Shaping a nanobody against tail tubular protein A

A phenylalanine on a strand of tail tubular protein A marks the site studied here, with a loop tyrosine to one side and a lysine-bearing helix to the other. Every structure below is computed, and every verdict on binding is a judgement of those models, with nothing measured.

Target sequence: MATKIDLVSAALVLIGDTPINSLIGNSRAQQVANALYDSIVKNELTKHRWGFARAKAQLALTTEVPVDQEWQSIYQLPADILFLIKLYPSVNYQIYGNKVYTNNTGPLYCDYIYDVPEANWPFYFSKMIEYALAKDFATSIRDSSASRVEMSAEYVNASRMARYTDSQQYPITPITSNPFVNVRY

Starting nanobody: QVQLVESGGGLVQAGGSLRLSCAASGFTSQPIRMGWYRQAPGKEREFVAAIAWISGITYYADSVKGRFTISRDNAKNTVYLQMNSLKPEDTAVYYCAVDLELGDLDEEDFDYWGQGTQVTVSS

Here is the predicted structure of the unmutated complex.
Amino acid sequence: MATKIDLVSAALVLIGDTPINSLIGNSRAQQVANALYDSIVKNELTKHRWGFARAKAQLALTTEVPVDQEWQSIYQLPADILFLIKLYPSVNYQIYGNKVYTNNTGPLYCDYIYDVPEANWPFYFSKMIEYALAKDFATSIRDSSASRVEMSAEYVNASRMARYTDSQQYPITPITSNPFVNVRY
Amino acid sequence: QVQLVESGGGLVQAGGSLRLSCAASGFTSQPIRMGWYRQAPGKEREFVAAIAWISGITYYADSVKGRFTISRDNAKNTVYLQMNSLKPEDTAVYYCAVDLELGDLDEEDFDYWGQGTQVTVSS
Repeated sequence: MATKIDLVSAALVLIGDTPINSLIGNSRAQQVANALYDSIVKNELTKHRWGFARAKAQLALTTEVPVDQEWQSIYQLPADILFLIKLYPSVNYQIYGNKVYTNNTGPLYCDYIYDVPEANWPFYFSKMIEYALAKDFATSIRDSSASRVEMSAEYVNASRMARYTDSQQYPITPITSNPFVNVRY
Repeated sequence: QVQLVESGGGLVQAGGSLRLSCAASGFTSQPIRMGWYRQAPGKEREFVAAIAWISGITYYADSVKGRFTISRDNAKNTVYLQMNSLKPEDTAVYYCAVDLELGDLDEEDFDYWGQGTQVTVSS
């Protein structure tokens, strides 16, 4: 079970720096971690269709009336949504803020990617995040191009293994597809 | 039918700026991400920048980070790429791409692609 401090400390150790036990403080490491952590994590959660981060929900129909009468109904998206994958049934819609405007009047369901807390990350994702942090910390804390190159190579390897492992645990379609590498246009 | 129309390419001197745009139409569902790839002569197509439609999260290749800015206009289904401090190595055909199902940026997993617009940076 990972925490933000554990991930930051692991990344610091990877670049030869000292682990921390708190993000409260004014050290260079604390300042850089507080500035970069959230953006790096959000980017990594949304760079790939992580099976561990997928969820399905029925959207709550609101009582709001659409402003321009182009749409009949307004549904509420989940508060922790990062990406909407698909609506069921398949309908025309527009998203404004955290709400879905559509002409559907019955039950509406979504398939989506959500902001998974660190405590719920599988080990392969946490490990990848350690390297993602380390490659940016190598420049921002250590000003070391050599450490950044090394950590970037480790990140690429960890990312490939994480995507592979995730696809084994959360297949997108049964038995007949490999969504990881062979999706083509 | 999905259509992507790029514009804003051209010839510019090194250190200059250009703004690319890509208007998308014909979707039955809102895109997940829109972005830009580029291909220089004799080289493989590479990722440049992308933006997530709902969350606004932006993604940049290391080679353009700090110089290029991606933005979007949700009402027009249009993305923009502001390219500043252009270098001769930025010379390429720039392709707009749309991702309707979340794919990997580095694997060219985008669902639809534009025809491209030429950007040429002279020294």

Residues are numbered sequentially along each chain, without an antibody numbering scheme. All changes are in the nanobody, and each candidate is compared with the parent, the best design up to that point.

1. What does Ile32Gln + Thr58Ile do to the starting design? Prediction: a large gain. In CDR1, Ile32 rests against target Phe83; Gln32 keeps that contact, reaches Leu84 and hydrogen-bonds to Tyr93. In CDR2, Thr58 only grazes target Asn43, whereas Ile58 bonds to it through the backbone. Glutamine seems suited to a spot that is both greasy and polar, though neither change can claim the gain alone. Both are carried forward.

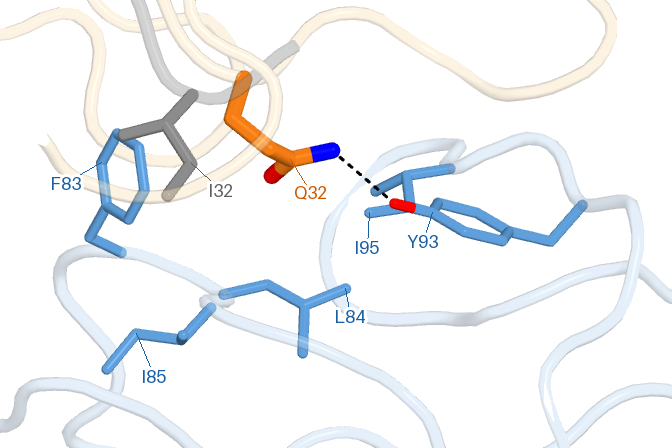
Ile32Gln beside target Phe83, Leu84 and Tyr93, with the old side chain gray, the new one orange and target residues blue. In every panel, a dashed line is a polar contact in that particular model; some don't hold up in repeat predictions, and the text doesn't count them.

2. How does Leu102Lys fare in CDR3? Prediction: it greatly destabilizes the complex. Leu102 lies against target His48, Arg49, Phe83 and Ile113, and its backbone bonds to Arg49. With lysine, no reliable binding arrangement emerges. A positive charge is probably unwelcome so near the target's arginine.

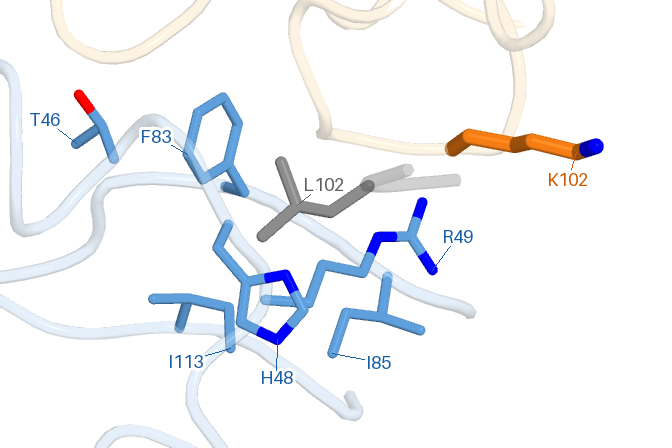
Leu102Lys with target His48, Arg49, Phe83 and Ile113.

3. What follows from Gln30Glu + Asp104Glu? Prediction: a large loss. In the parent, Gln30 in CDR1 pairs backbone to backbone with target Tyr93, and Asp104 in CDR3 touches and hydrogen-bonds to target His48. The candidate's placement is too uncertain to tell whether the new charge at 30 or the extra length at 104 matters more.

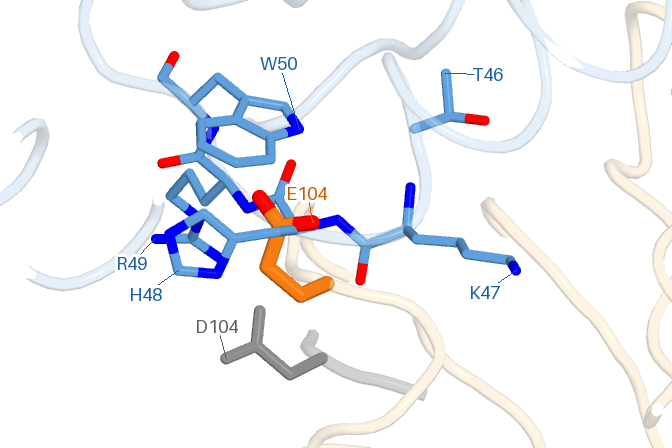
Asp104Glu laid onto the parent's pose, near target Lys47, His48 and Arg49.

4. Where does Gln32Val lead? Prediction: binding is severely impaired. Valine still touches target Phe83 but gives up the Leu84 contact and the hydrogen bond to Tyr93. This isolates position 32 and suggests that glutamine's reach and polar tip matter.

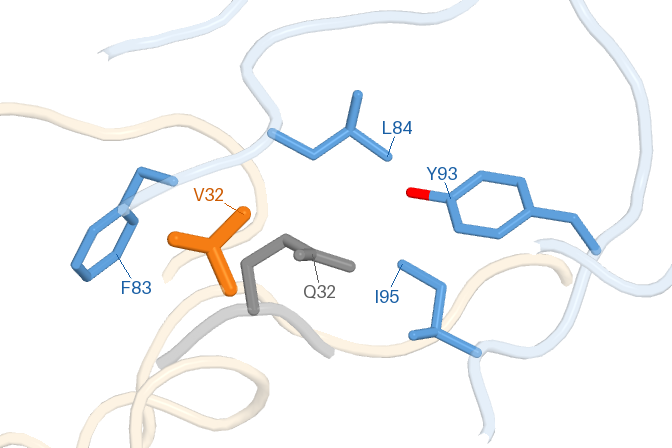
Gln32Val among target Phe83, Leu84 and Tyr93.

5. How does Ile57Thr + Gly103Arg compare with the parent? Prediction: it underperforms in silico by a wide margin. Ile57 in CDR2 leans on target Lys42 and Asn43, while the smaller threonine keeps only Asn43. Arg103 in CDR3 merely brushes target Lys47, as glycine does, and the salt bridge from framework Lys65 to target Asp136 disappears. Poorer packing and added positive charge may both contribute.

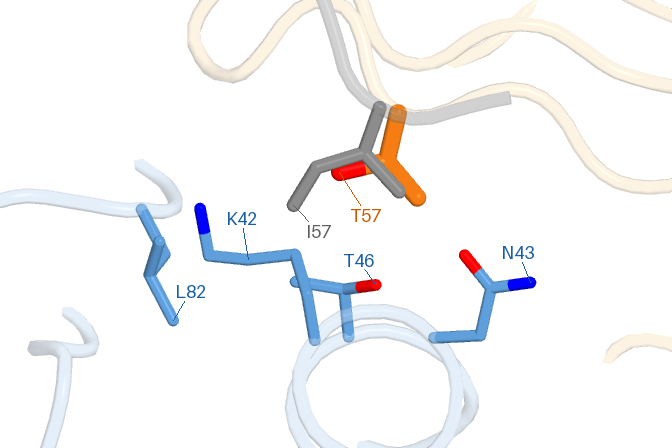
Ile57Thr next to target Lys42, Asn43 and Thr46.

6. What about Gly103Arg + Asp104Asn? Prediction: the candidate binds more weakly. Asn104 preserves aspartate's contacts with target His48, and Arg103 again finds no real partner, so the contacts at these positions explain little. Both changes make CDR3 more positive near target Lys47 and Arg49, which is a plausible cause.

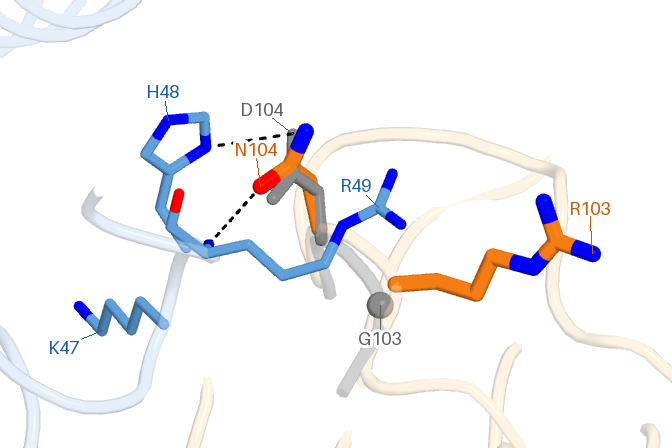
Gly103Arg + Asp104Asn near target Lys47, His48 and Arg49.

7. What is the effect of Gln32Arg + Ile58Thr? Prediction: a loss. Arg32 retains glutamine's contacts with target Phe83, Leu84 and Tyr93 and adds hydrogen bonds to the backbone of Leu84 and Ile85. Thr58 keeps the backbone bond to target Asn43. The contacts do not account for the decline, and either change could be responsible.

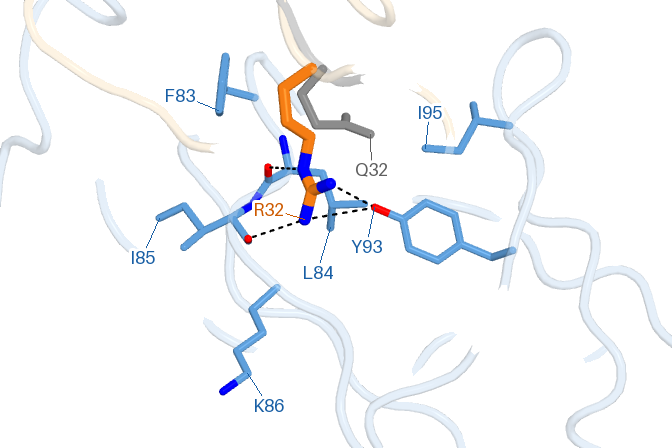
Gln32Arg with target Phe83, Leu84, Ile85 and Tyr93.

8. What happens with Gln32Phe? Prediction: the complex is strongly destabilized. Glutamine's contacts with target Phe83, Leu84 and Tyr93 give way to a model with no dependable pose. A rigid ring cannot supply the hydrogen bond and may be too broad for the space.

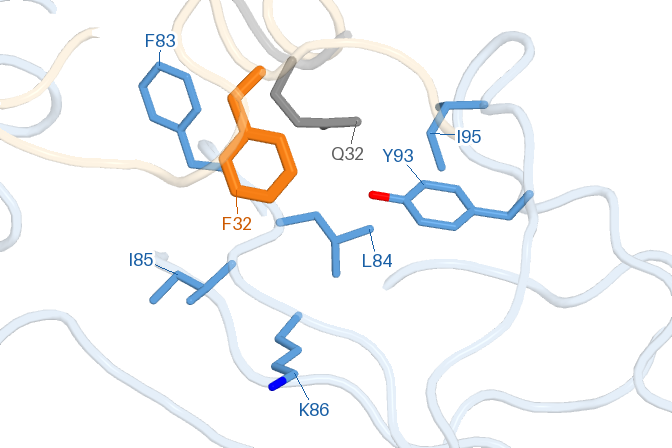
Gln32Phe amid target Phe83, Leu84 and Tyr93.

9. How does CDR2 respond to Ser55Thr + Tyr59Arg? Prediction: binding is much weaker. In the parent, Ser55 touches target Leu82 and bonds to its backbone, while Tyr59 lies across target Asn43, Thr46 and Lys47 and hydrogen-bonds to Thr46. The candidate cannot be placed with confidence. Threonine may crowd Leu82, or arginine may repel Lys47.

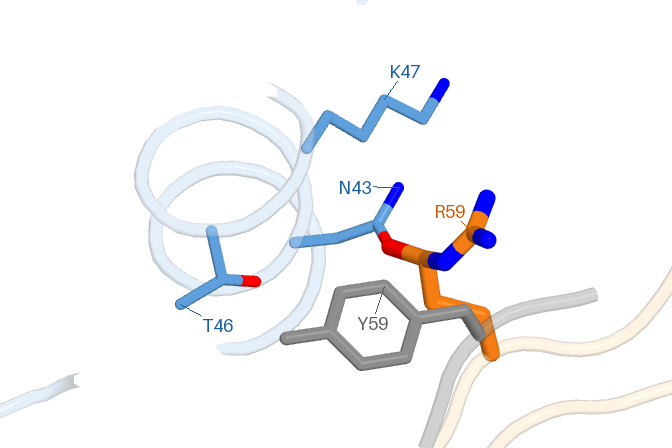
Tyr59Arg facing target Asn43, Thr46 and Lys47.

10. What does Leu102Arg bring? Prediction: a large loss. Arginine keeps the backbone bond to target Arg49 but forfeits leucine's packing on His48, Arg49, Phe83 and Ile113. Its charge also sits close to that of Arg49, supporting the repulsion inferred for lysine.

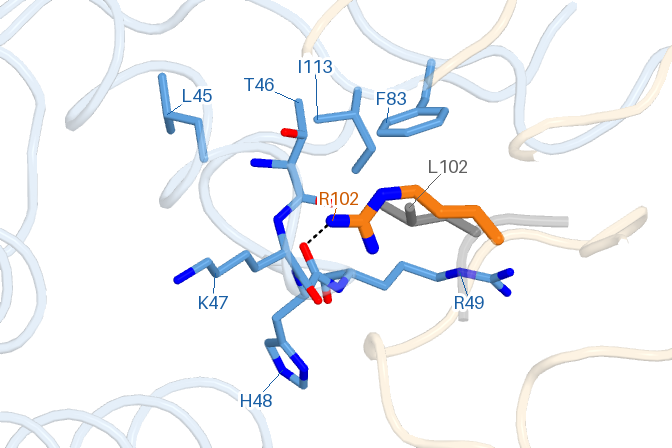
Leu102Arg beside target His48, Arg49, Phe83 and Ile113.

11. How does Ile58His + Asp106Tyr perform? Prediction: essentially no change. His58 maintains the backbone bond to target Asn43. In CDR3, Asp106 scarcely reaches target Arg163, whereas Tyr106 rests on Lys47, His48 and Arg163 and hydrogen-bonds to Glu44 and Tyr155. Meanwhile nanobody Ser55 loses its bond to target Leu82. The extra contacts bring no net advantage, so the parent stays.

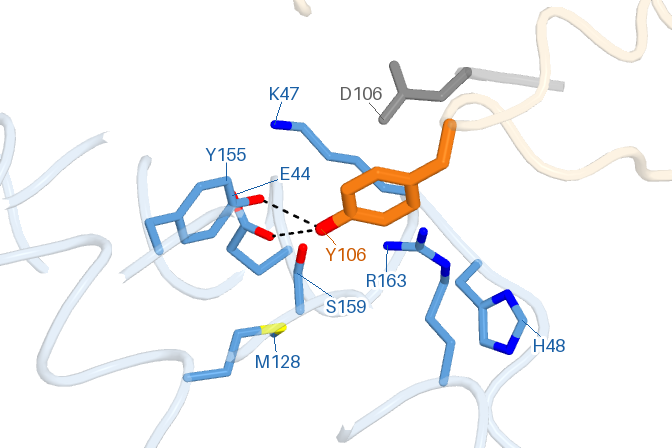
Asp106Tyr with target Glu44, Lys47, His48, Tyr155 and Arg163.

12. What comes of Ser55Gly? Prediction: binding improves. Serine's packing and hydrogen bond at target Leu82 vanish, and glycine makes no lasting contact, although nanobody Leu102 now touches target Thr46. The contacts offer little explanation; a smaller residue may let CDR2 settle more comfortably. Gly55 joins the parent.

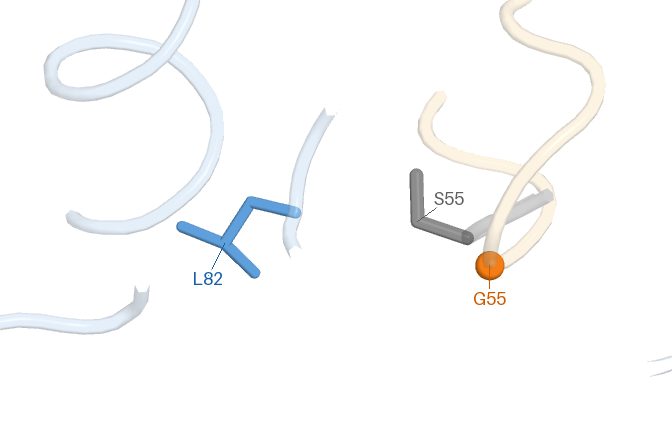
Ser55Gly beside target Leu82.

13. How does Tyr59Leu turn out? Prediction: it underperforms in silico. Leucine still meets target Asn43 and Lys47 but loses both packing and hydrogen bonding at Thr46. Neighbouring nanobody Ile58 also lets go of target Asn43. Tyrosine's ring and hydroxyl appear to fit this helix better than a purely aliphatic side chain.

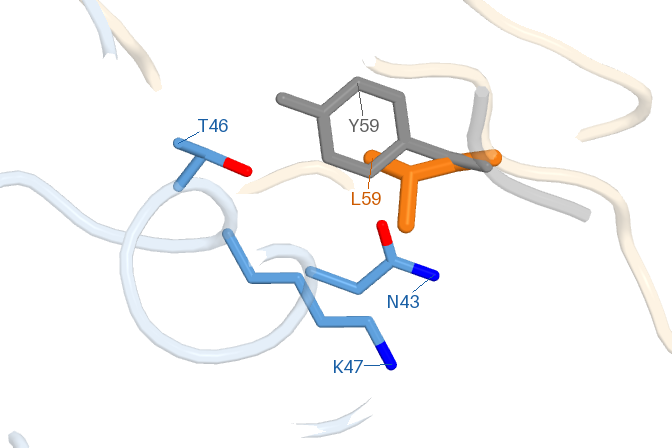
Tyr59Leu against target Asn43, Thr46 and Lys47.

14. What does Gln30Tyr do in CDR1? Prediction: it destabilizes the complex. Tyrosine lies against target Tyr93 and Gln94, but glutamine's hydrogen bonds to the backbone of Tyr93 and Ile95 are gone. So are the bond from nanobody Ser29 to target Val91 and the salt bridge from framework Asp62 to target Lys135. The new packing apparently cannot replace these polar links.

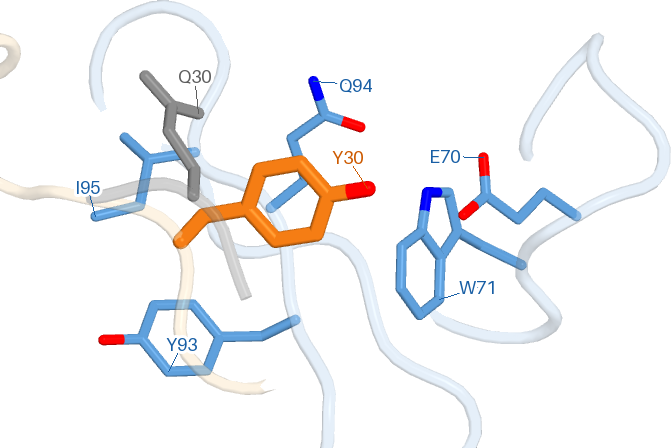
Gln30Tyr near target Tyr93, Gln94 and Ile95.

15. Where does Leu102Gly leave the design? Prediction: it binds far more tightly. Leucine's packing on target Thr46, His48, Arg49, Phe83 and Ile113 is replaced by a backbone-to-backbone hydrogen bond with Ile85. The pose shifts: nanobody Thr28 and Gln30 gain contacts with target Tyr93, and nanobody Ala52 meets target Phe83. Removing the side chain probably lets CDR3 approach the strand, which lysine and arginine would not allow. Gly102 is carried forward.

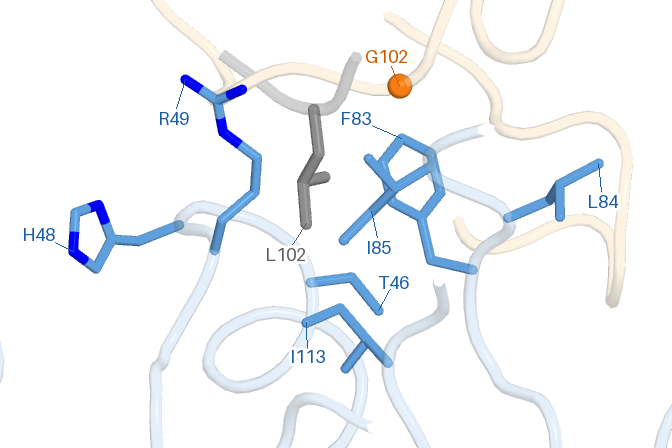
Leu102Gly with target Arg49, Phe83, Ile85 and Ile113.

16. What results from Gly55Ala + Asp111Glu? Prediction: binding stays about level. Ala55 touches target Leu82, which glycine does not, and nanobody Ile57 does likewise. Position 111 in CDR3 has no steady target partner with either acid. A methyl group seems tolerable at 55, but neither change is kept.

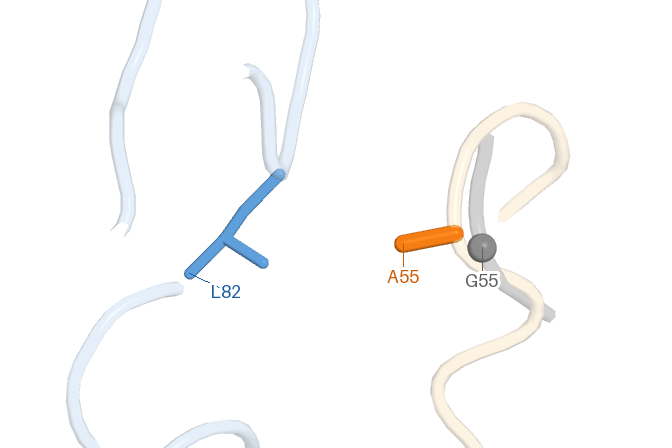
Gly55Ala next to target Leu82.

17. How does Asp104Glu fare alone? Prediction: binding is impaired. In this parent, Asp104 engages target His48, bonds to the backbone of Arg49 and forms a salt bridge with its side chain. Glutamate holds only His48, and nanobody Trp53 also loses target Ile95. The charge is unchanged, so the longer side chain likely misplaces the carboxylate.

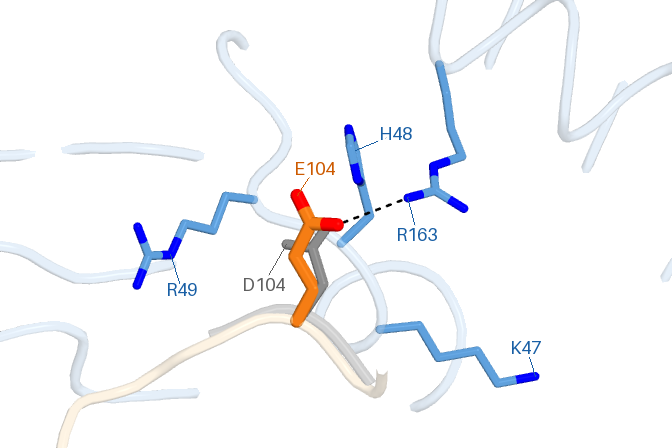
Asp104Glu near target His48 and Arg49.

18. What is the outcome of Gln32Phe + Leu105Pro? Prediction: a large loss. In the parent, Gln32 spans target Phe83, Leu84 and Tyr93, while Leu105 in CDR3 rests on target Lys47 and pairs with its backbone. The candidate yields no trustworthy pose. Proline lacks a backbone amide hydrogen, but phenylalanine alone is already very costly in candidate 8, so proline's share is unknown.

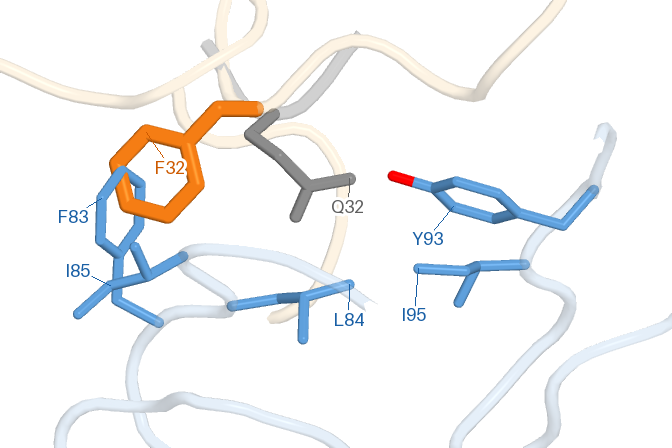
Gln32Phe laid onto the parent's pose, with target Phe83, Leu84 and Tyr93.

The best design overall is candidate 15, carrying Ile32Gln + Ser55Gly + Thr58Ile + Leu102Gly. It is predicted to bind far more tightly than the start, with a confidently modelled interface.

Final nanobody: QVQLVESGGGLVQAGGSLRLSCAASGFTSQPQRMGWYRQAPGKEREFVAAIAWIGGIIYYADSVKGRFTISRDNAKNTVYLQMNSLKPEDTAVYYCAVDLEGGDLDEEDFDYWGQGTQVTVSS

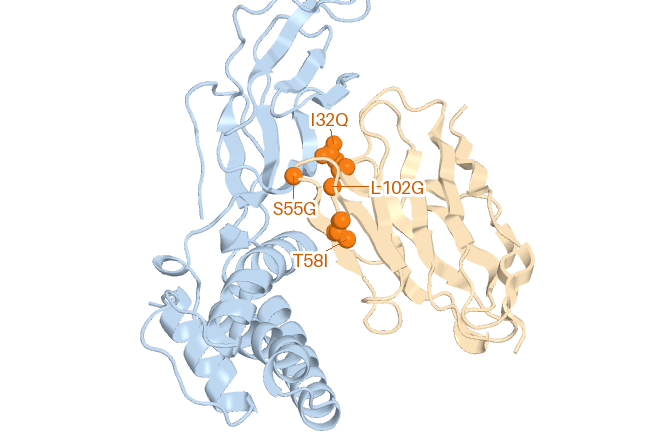
The whole final complex, with the target pale blue, the nanobody pale orange and side chains that differ from the start as orange spheres.

What does this target want from a binder? Around target Phe83, Leu84 and Tyr93, the predictions favor a slender side chain with a polar tip, supplied by nanobody Gln32. Nanobody Thr28, Ser29 and Gln30 hydrogen-bond along the target's Tyr93 loop, while nanobody Trp53 and Ile54 cover target Ile95. The helix from target Lys42 to Lys47 is served by hydrophobic Ile57 and hydrogen-bonding Tyr59 in CDR2. Target His48 and Arg49 suit a short acid, nanobody Asp104. Framework Asp62 and Lys65, along with Glu101 in CDR3, add modelled salt bridges.

The predictions also favor leaving room, with glycine at nanobody position 102 and glycine or perhaps alanine at 55. They disfavor positive charge at 102 and probably its neighbours, valine or phenylalanine at 32, tyrosine at 30, leucine at 59 and a longer acid at 104. On this surface, additional contacts alone do not ensure a predicted gain.